Scientist: The target is a MafI family immunity protein from Leeuwenhoekiella, or possibly one domain of it: MFADSLKTKIKELTKEILTDDWKANYSNKNTKSLGIQDAELIISDFLEHREYTCAFEHLEYVISETETQLTGEQAQKMEKLGLSLKMK

The starting binder is a nanobody, numbered sequentially along its chain: QVQLQESGGGLVQAGGSLRLSCAASGSISSNNMMGWYRQAPGKEREFVAAIIGDDITRYADSVKGRFTISRDNAKNTVYLQMNSLKPEDTAVYYCAVVFFSEGNKRYWGQGTQVTVSS

The predicted pose of the binder on its target:
């Protein structure tokens, strides 16, 4: 269903952005936030409980706080997801 | 093992305010999320608000701007300040905690009734 598609898209985009390389580097950008250290687990918990907006907001937060550079394709996926969640 | 106890529920008129508290006892790891869910009769339990660590907050759209979640780590207590209450906020409010280091293990409180009269 639509909700299952949102879950899958957010989950896959999260894994695509929050890679092992990303995890190795995040301490050099911001080490004070527990929400960054456990970001994937937090996002996963929101997704498992159908809180897709909260999961997406957390992914946005993490990207912004760590100044993570997105590819053009990743940025487009983030924008499309944001629009889809607002139309809910 | 964690035990959660909610308090602060009650009857209030529309436009009023309530402050809920949830005290956690037992072994509490530092990497957790605490939050509030609610369930009205005949409806599914729904998310209200969560706090991750000390300062990251998330809210359901229906309560943004009216509810504020906060936490006192010294007391292992989370609070929900509910302002501008509406009859549709009537529900049993449940505290929850999630421990990420334990595979997102989730614990629930017993609930506290909030009734908002018009």
């Amino acid at each position: 269903m639509f909700a299952d598609s949102l879950k899958t898209k957010i989950k896959e985009l999260t894994k695509e952005i929050l890679t092992d390389d990303w995890k190795a580097n995040y301490s050099n950008k911001n080490t004070k936030s527990l929400g960054i250290q456990d970001a994937e687990l937090i996002i996963s918990d929101f997704l498992e409980h159908r809180e897709y907006t909260c999961a997406f907001e957390h992914l946005e937060y993490v990207i912004s706080e760590t100044e993570t550079q997105l590819t053009g394709e990743q940025a487009q996926k983030m924008e499309k997801l944001g629009l889809s969640l607002k139309m809910k | 093992q964690v035990q959660l106890q909610e308090s602060g529920g009650g009857l209030v008129q529309a436009g009023g305010s309530l402050r809920l508290s949830c005290a956690a006892s037992g072994s509490i790891s530092s990497n957790n999320m605490m939050g509030w869910y609610r369930q009205a009769p005949g409806k599914e339990r729904e998310f209200v608000a969560a706090i991750i660590g000390d300062d990251i907050t998330r809210y359901a759209d229906s309560v943004k701007g009216r509810f504020t979640i906060s936490r006192d780590n010294a007391k292992n207590t989370v609070y929900l300040q509910m302002n501008s209450l509406k009859p549709e906020d009537t529900a049993v409010y449940y505290c929850a905690v999630v421990f990420f280091s334990e595979g997102n293990k989730r614990y629930w409180g017993q609930g506290t009734q909030v009734t908002v009269s018009s």

Where do they meet?

Colleague: On a mostly helical surface. The binder's M33, F47 and I52 gather around target F46, while F100 covers target D38, L41 and I42. Binder R58 reaches target H58, and binder R106 and K64 form salt bridges with target D45 and E57, respectively. These structures and all effects on binding are model predictions, not measurements. The starting design is our reference until a variant beats it.

Scientist: Would the swaps N31→D, I56→N, R58→L and R106→W make the binder better?

Colleague: Probably not; it looks far worse, with no reliable placement on the target. Losing both arginines removes the side chains that hydrogen-bond to target H58 and pair with D45, though any of the swaps could contribute.

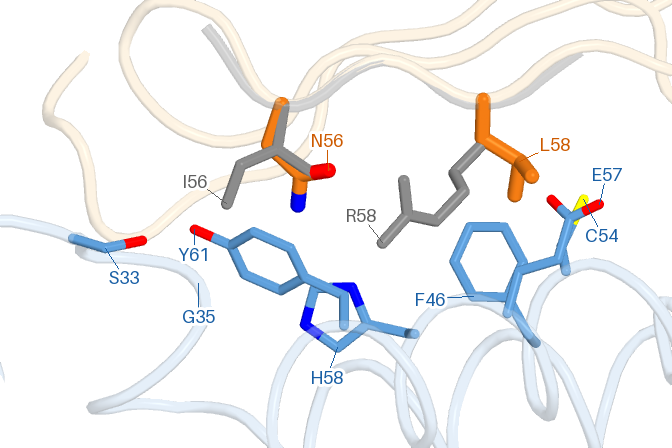
R58→L and I56→N on the reference pose near target F46, H58 and Y61, with old side chains gray, new ones orange and target residues blue. In every panel, a dashed line is a polar contact in that particular model; the description keeps to bonds found in a majority of the models.

Scientist: Do R58→K and R106→I undermine what the reference does well?

Colleague: Yes, severely, by prediction; the docking becomes uncertain. Lysine keeps the charge but lacks arginine's flat, hydrogen-bonding tip, and isoleucine cannot form the salt bridge to target D45.

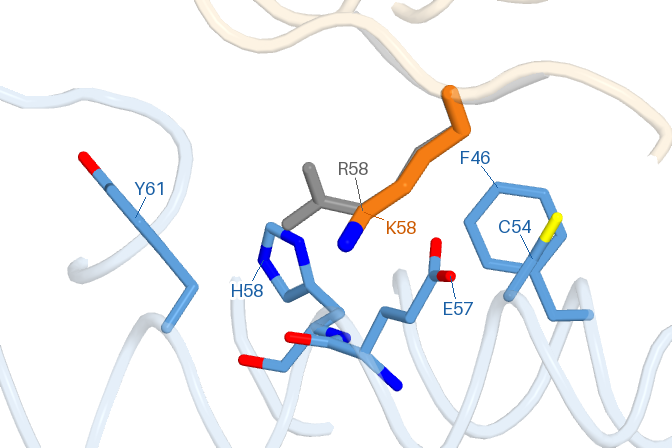
R58→K on the reference pose beside target F46, E57 and H58.

Scientist: Does binding get worse or better with R58→I and V98→Y?

Colleague: Much worse, most likely, and no clear complex emerges. Isoleucine cannot supply the hydrogen bond to target H58, while tyrosine may crowd target D45, where the small valine rests.

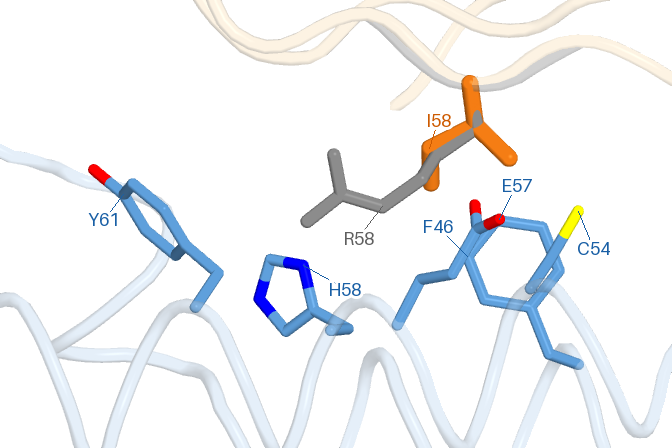
R58→I on the reference pose near target F46, C54 and H58.

Scientist: Would I56→H, F100→V and N104→V improve it?

Colleague: Probably not; it looks far worse and finds no dependable position. Binder I56 lies against target G35, H58 and Y61, F100 covers L41 and I42, and N104 hydrogen-bonds to L41's backbone. Both edges of the site may suffer at once.

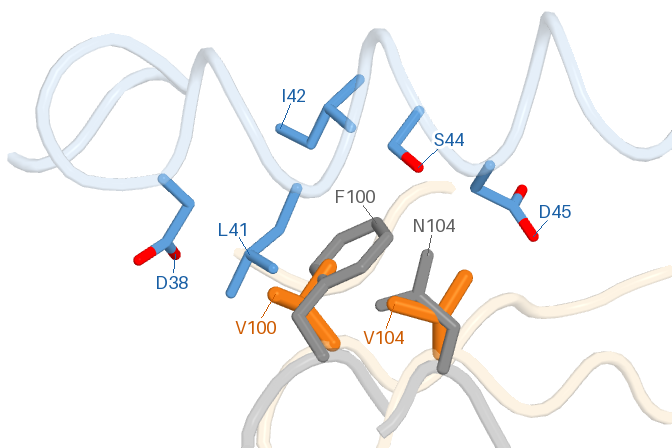
F100→V and N104→V with target D38, L41 and I42.

Scientist: Do I56→P, R58→L, V98→R and F100→Y undermine the reference?

Colleague: Yes, badly, in the prediction, which cannot settle on an arrangement. Proline may distort CDR2 just as leucine removes its hydrogen bond to target H58. The CDR3 swaps can't be judged separately.

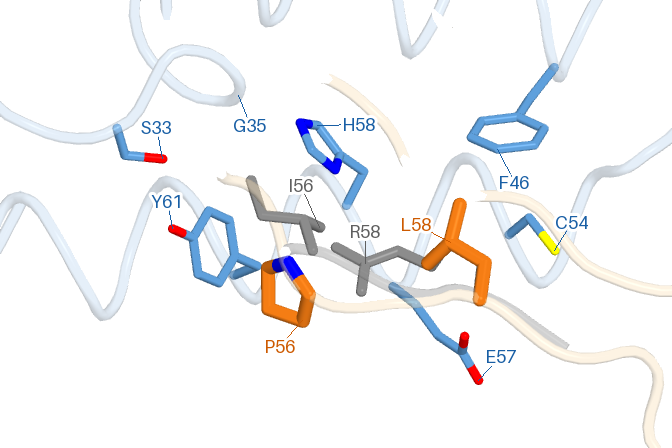
R58→L and I56→P on the reference pose near target G35, H58 and Y61.

Scientist: Is binding worse or better with V98→R, F100→R and R106→L?

Colleague: Worse, most likely. Binder R98 picks up a salt bridge to target D45, but L106 lets go of D45 and H49. R100 hydrogen-bonds to target Q37 and keeps D38 while leaving L41 and I42, and binder I52 loses I42 and F46. Although binder N104 now leans on L41, the new polar contacts apparently don't repay the lost hydrophobic cover.

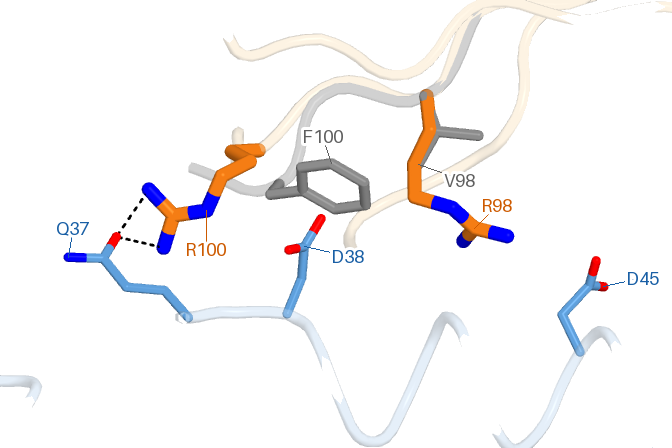
F100→R and V98→R with target Q37, D38 and D45, the old binder overlaid on the new pose.

Scientist: Would I52→P, G53→S, F100→L and R106→P make it better?

Colleague: Probably not; it looks far worse, without a convincing binding mode. The prolines replace residues that touch target I42, F46 and D45 and may bend both loops, while leucine offers target L41 less surface than phenylalanine.

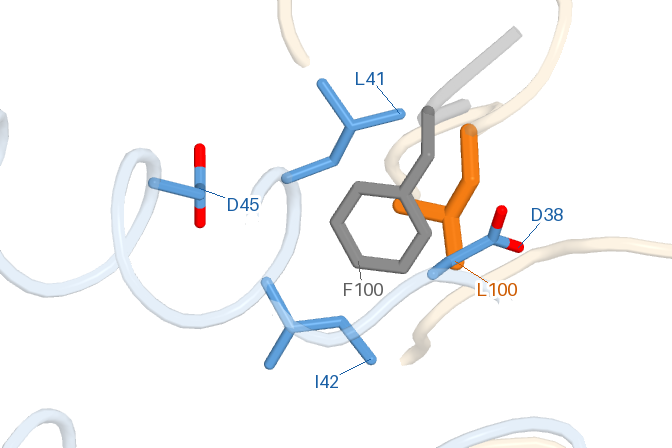
F100→L on the reference pose near target L41, I42 and D45.

Scientist: Do I56→P, R58→M and F100→Y undermine the reference?

Colleague: Yes, heavily, as modelled; its position is unresolved. Methionine is long but uncharged, a poor substitute beside target E57 and H58, and proline may again disturb the contact with target Y61.

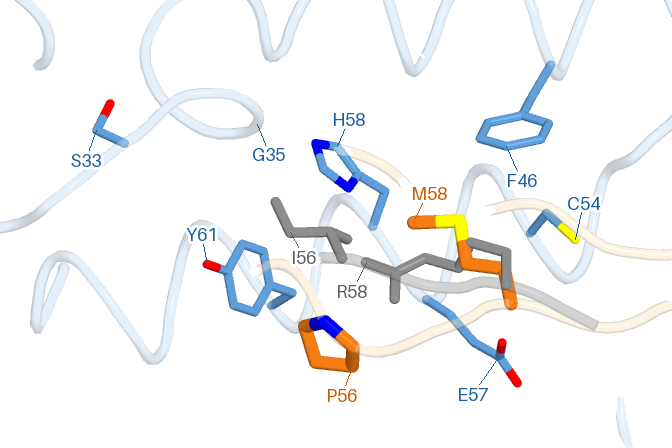
R58→M and I56→P with target E57, H58 and Y61.

Scientist: Does binding get worse or better with S30→W, I52→L and F100→Y?

Colleague: Better, most likely, so this becomes the reference. Binder W30 rests on target L34, which serine only grazes. L52 trades target I42 and F46 for L34, and binder I56 joins it there. Y100 keeps target L41 and I42 and exchanges D38 for D45. A ring with a hydroxyl plausibly suits that hydrophobic patch edged with acid, but no swap earns the credit alone.

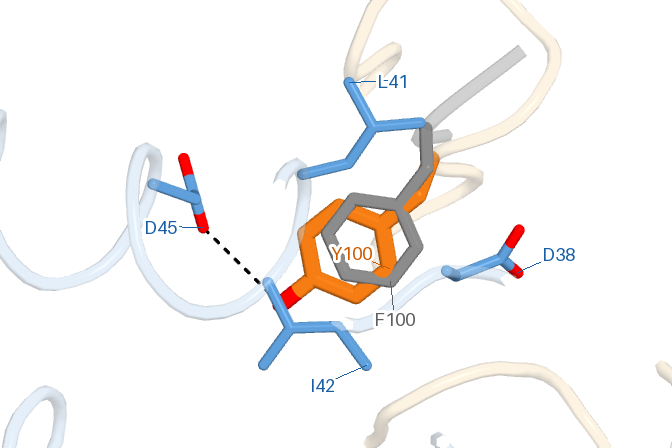
F100→Y among target D38, L41, I42 and D45.

Scientist: Would W30→F, L52→F, R58→Y and Y100→P improve on that?

Colleague: Probably not; it looks worse. Binder F30 keeps target L34, F52 adds G35 and I42, and Y58 preserves arginine's contacts, including the hydrogen bond to target H58. But P100 gives up target L41 and D45 while gaining D38, and binder I56 leaves L34. Binder N104 takes up L41. The missing ring at 100 or charge at 58 may be the cost.

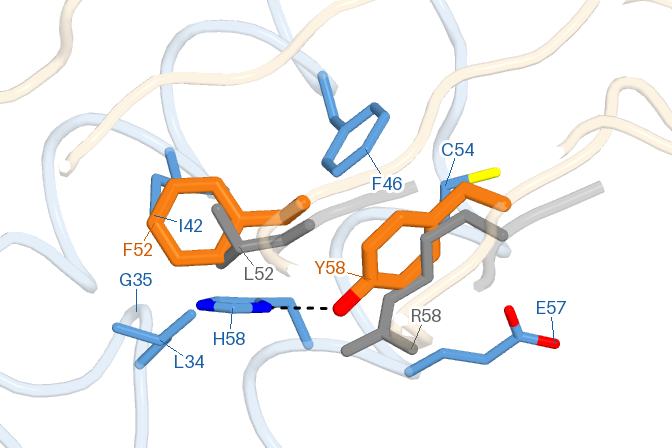
R58→Y and L52→F with target L34, I42, F46 and H58.

Scientist: Do W30→S and Y59→I undermine the reference?

Colleague: No, they are predicted to build on it, and both carry forward. Binder S30 and I56 largely release target L34, while Y100 gains target D38. Position 59 only skims target C54 either way. The contacts don't really explain the gain, but tryptophan seems dispensable.

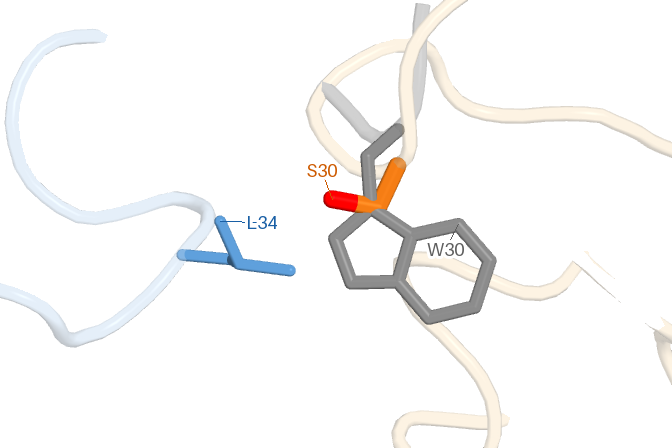
W30→S beside target L34.

Scientist: Is binding worse or better with R58→M and I59→Y?

Colleague: Much worse, most likely. Binder M58 keeps target F46 but loses C54, E57 and H58, hydrogen bond included. Position 59 stays peripheral, and binder I56 regaining L34 doesn't compensate. Since earlier references accommodate Y59, losing arginine is the likelier cause.

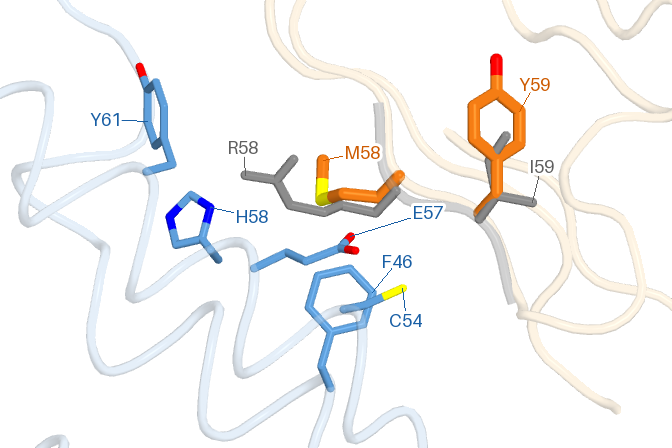
R58→M and I59→Y near target F46, C54, E57 and H58.

Scientist: Would L52→S and R106→W make it better?

Colleague: Probably not; it looks far worse, with no trustworthy docking. Serine offers little to hydrophobic target L34, and tryptophan has no charge to pair with target D45.

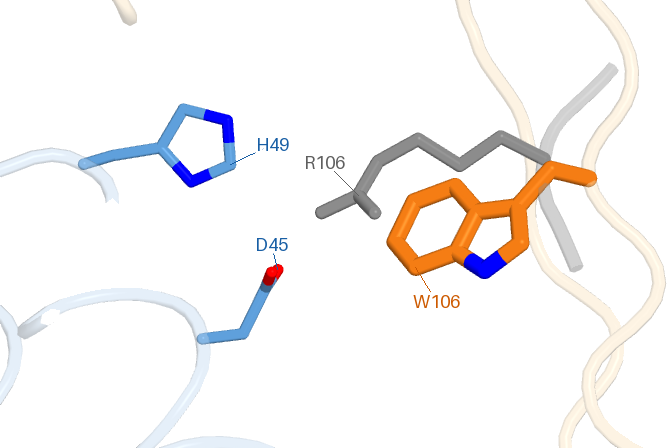
R106→W on the reference pose near target D45 and H49.

Scientist: Do S30→D, M33→D and T57→V undermine the reference?

Colleague: Yes, greatly, by prediction; the complex is poorly defined. Binder positions 30 and 57 contribute little contact, but M33 lies against target I42 and F46. Burying aspartate there is probably costly, especially on an already acidic surface.

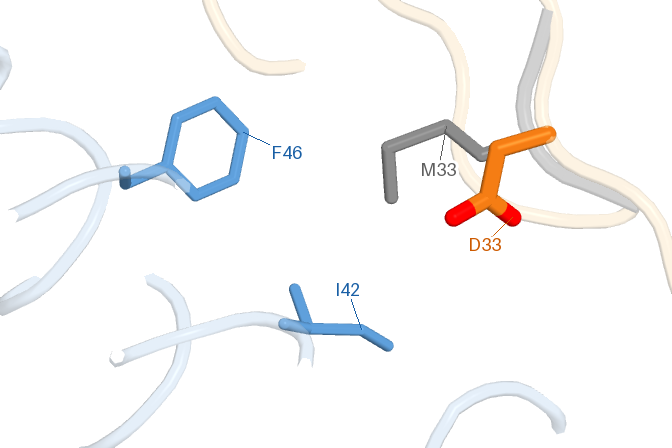
M33→D on the reference pose beside target I42 and F46.

Scientist: Does binding get worse or better with L52→I and I56→F?

Colleague: Much worse, most likely, with no firm placement. Isoleucine at 52 restores the starting residue, so suspicion falls on phenylalanine, which may be too bulky where binder I56 meets target Y61.

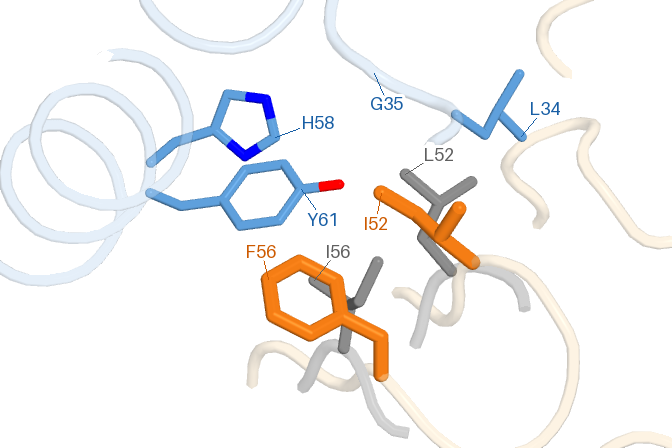
I56→F and L52→I near target L34, H58 and Y61.

Scientist: Would L52→I, R58→L, I59→Y and V98→R improve it?

Colleague: Probably not; it looks far worse, and the orientation is uncertain. Two swaps are reversions, and binder V98 has no lasting contact in this reference. Leucine again removes arginine's reach to target E57 and H58, though the bulk of R98 could also matter.

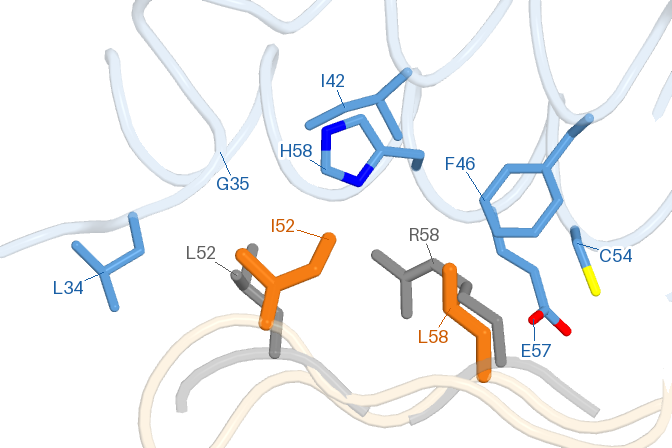
R58→L and L52→I with target L34, F46, E57 and H58.

Scientist: Do L52→A, G53→N, R58→W and S101→Y undermine the reference?

Colleague: Yes, drastically, as computed; no credible fit appears. Alanine offers target L34 less surface, and tryptophan puts rigid bulk between target F46 and H58. The other swaps enlarge small residues that just brush target L34 and D38, perhaps crowding them.

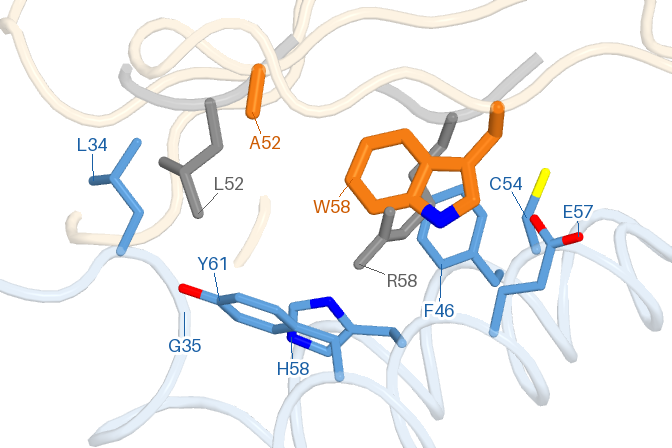
R58→W and L52→A near target L34, F46 and H58.

Scientist: Is binding worse or better with S30→E, I56→R and R58→K?

Colleague: Much worse, most likely, without a settled position. Charged residues now face target L34 and Y61, and lysine may not reproduce arginine's contacts with target F46 and H58. Adding positive charge to CDR2 doesn't seem enough.

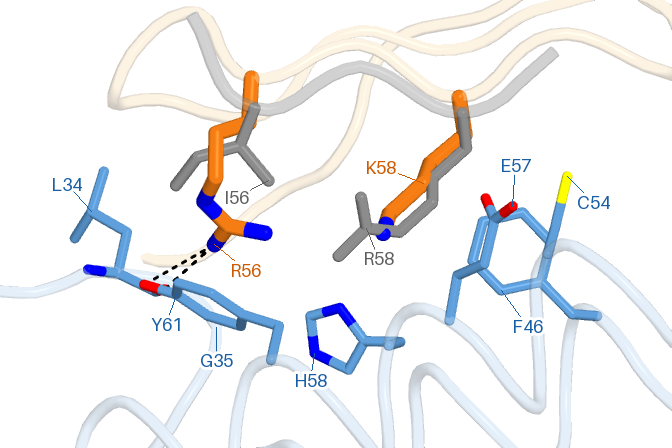
R58→K and I56→R near target E57, H58 and Y61.

Scientist: Would L52→I, T57→I, V98→T and K105→I make it better?

Colleague: Probably, yes, and all four carry forward. Binder I52 keeps target L34, and I56 regains it. Positions 57, 98 and 105 make no sustained target contact before or after. Their new side chains branch close to the backbone and might steady the loops, but the contacts leave the gain mostly unexplained.

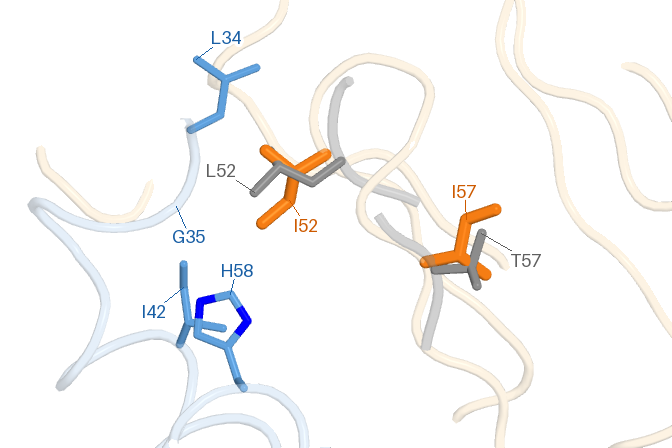
L52→I and T57→I near target L34, G35, I42 and H58.

Scientist: Which design comes out best overall?

Colleague: That one, predicted to be far better than the start, with a confidently modelled interface. It carries T57→I, Y59→I, V98→T, F100→Y and K105→I: QVQLQESGGGLVQAGGSLRLSCAASGSISSNNMMGWYRQAPGKEREFVAAIIGDDIIRIADSVKGRFTISRDNAKNTVYLQMNSLKPEDTAVYYCAVTFYSEGNIRYWGQGTQVTVSS

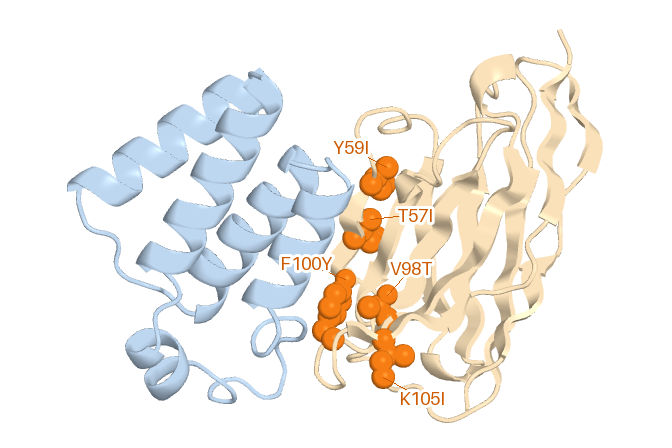
The final complex, with the target pale blue, the binder pale orange and side chains that differ from the start as orange spheres.

Scientist: So what does this target want from a binder?

Colleague: The predictions favor hydrophobic contacts bordered by well-placed polar groups. Binder M33 and F47 cover target F46, while aliphatic I52 and I56 meet target L34, with I56 also touching Y61. Position 100 seems to want an aromatic ring over target L41 and I42, and the final tyrosine also hydrogen-bonds to D45.

They also favor arginine at binder 58, spanning target F46, C54, E57 and H58, and at 106, paired with target D45. In the framework, K64 pairs with target E57, D61 hydrogen-bonds to target T53, and Y37 rests on target H49.

Every variant replacing binder R58, R106 or I56 is predicted to fare worse, as are those with new prolines in the loops or aspartate at 33. Since swaps always come in groups, those warnings are inferences. The room for change appears to lie mainly beside the contact residues, at binder positions 57, 59, 98 and 105.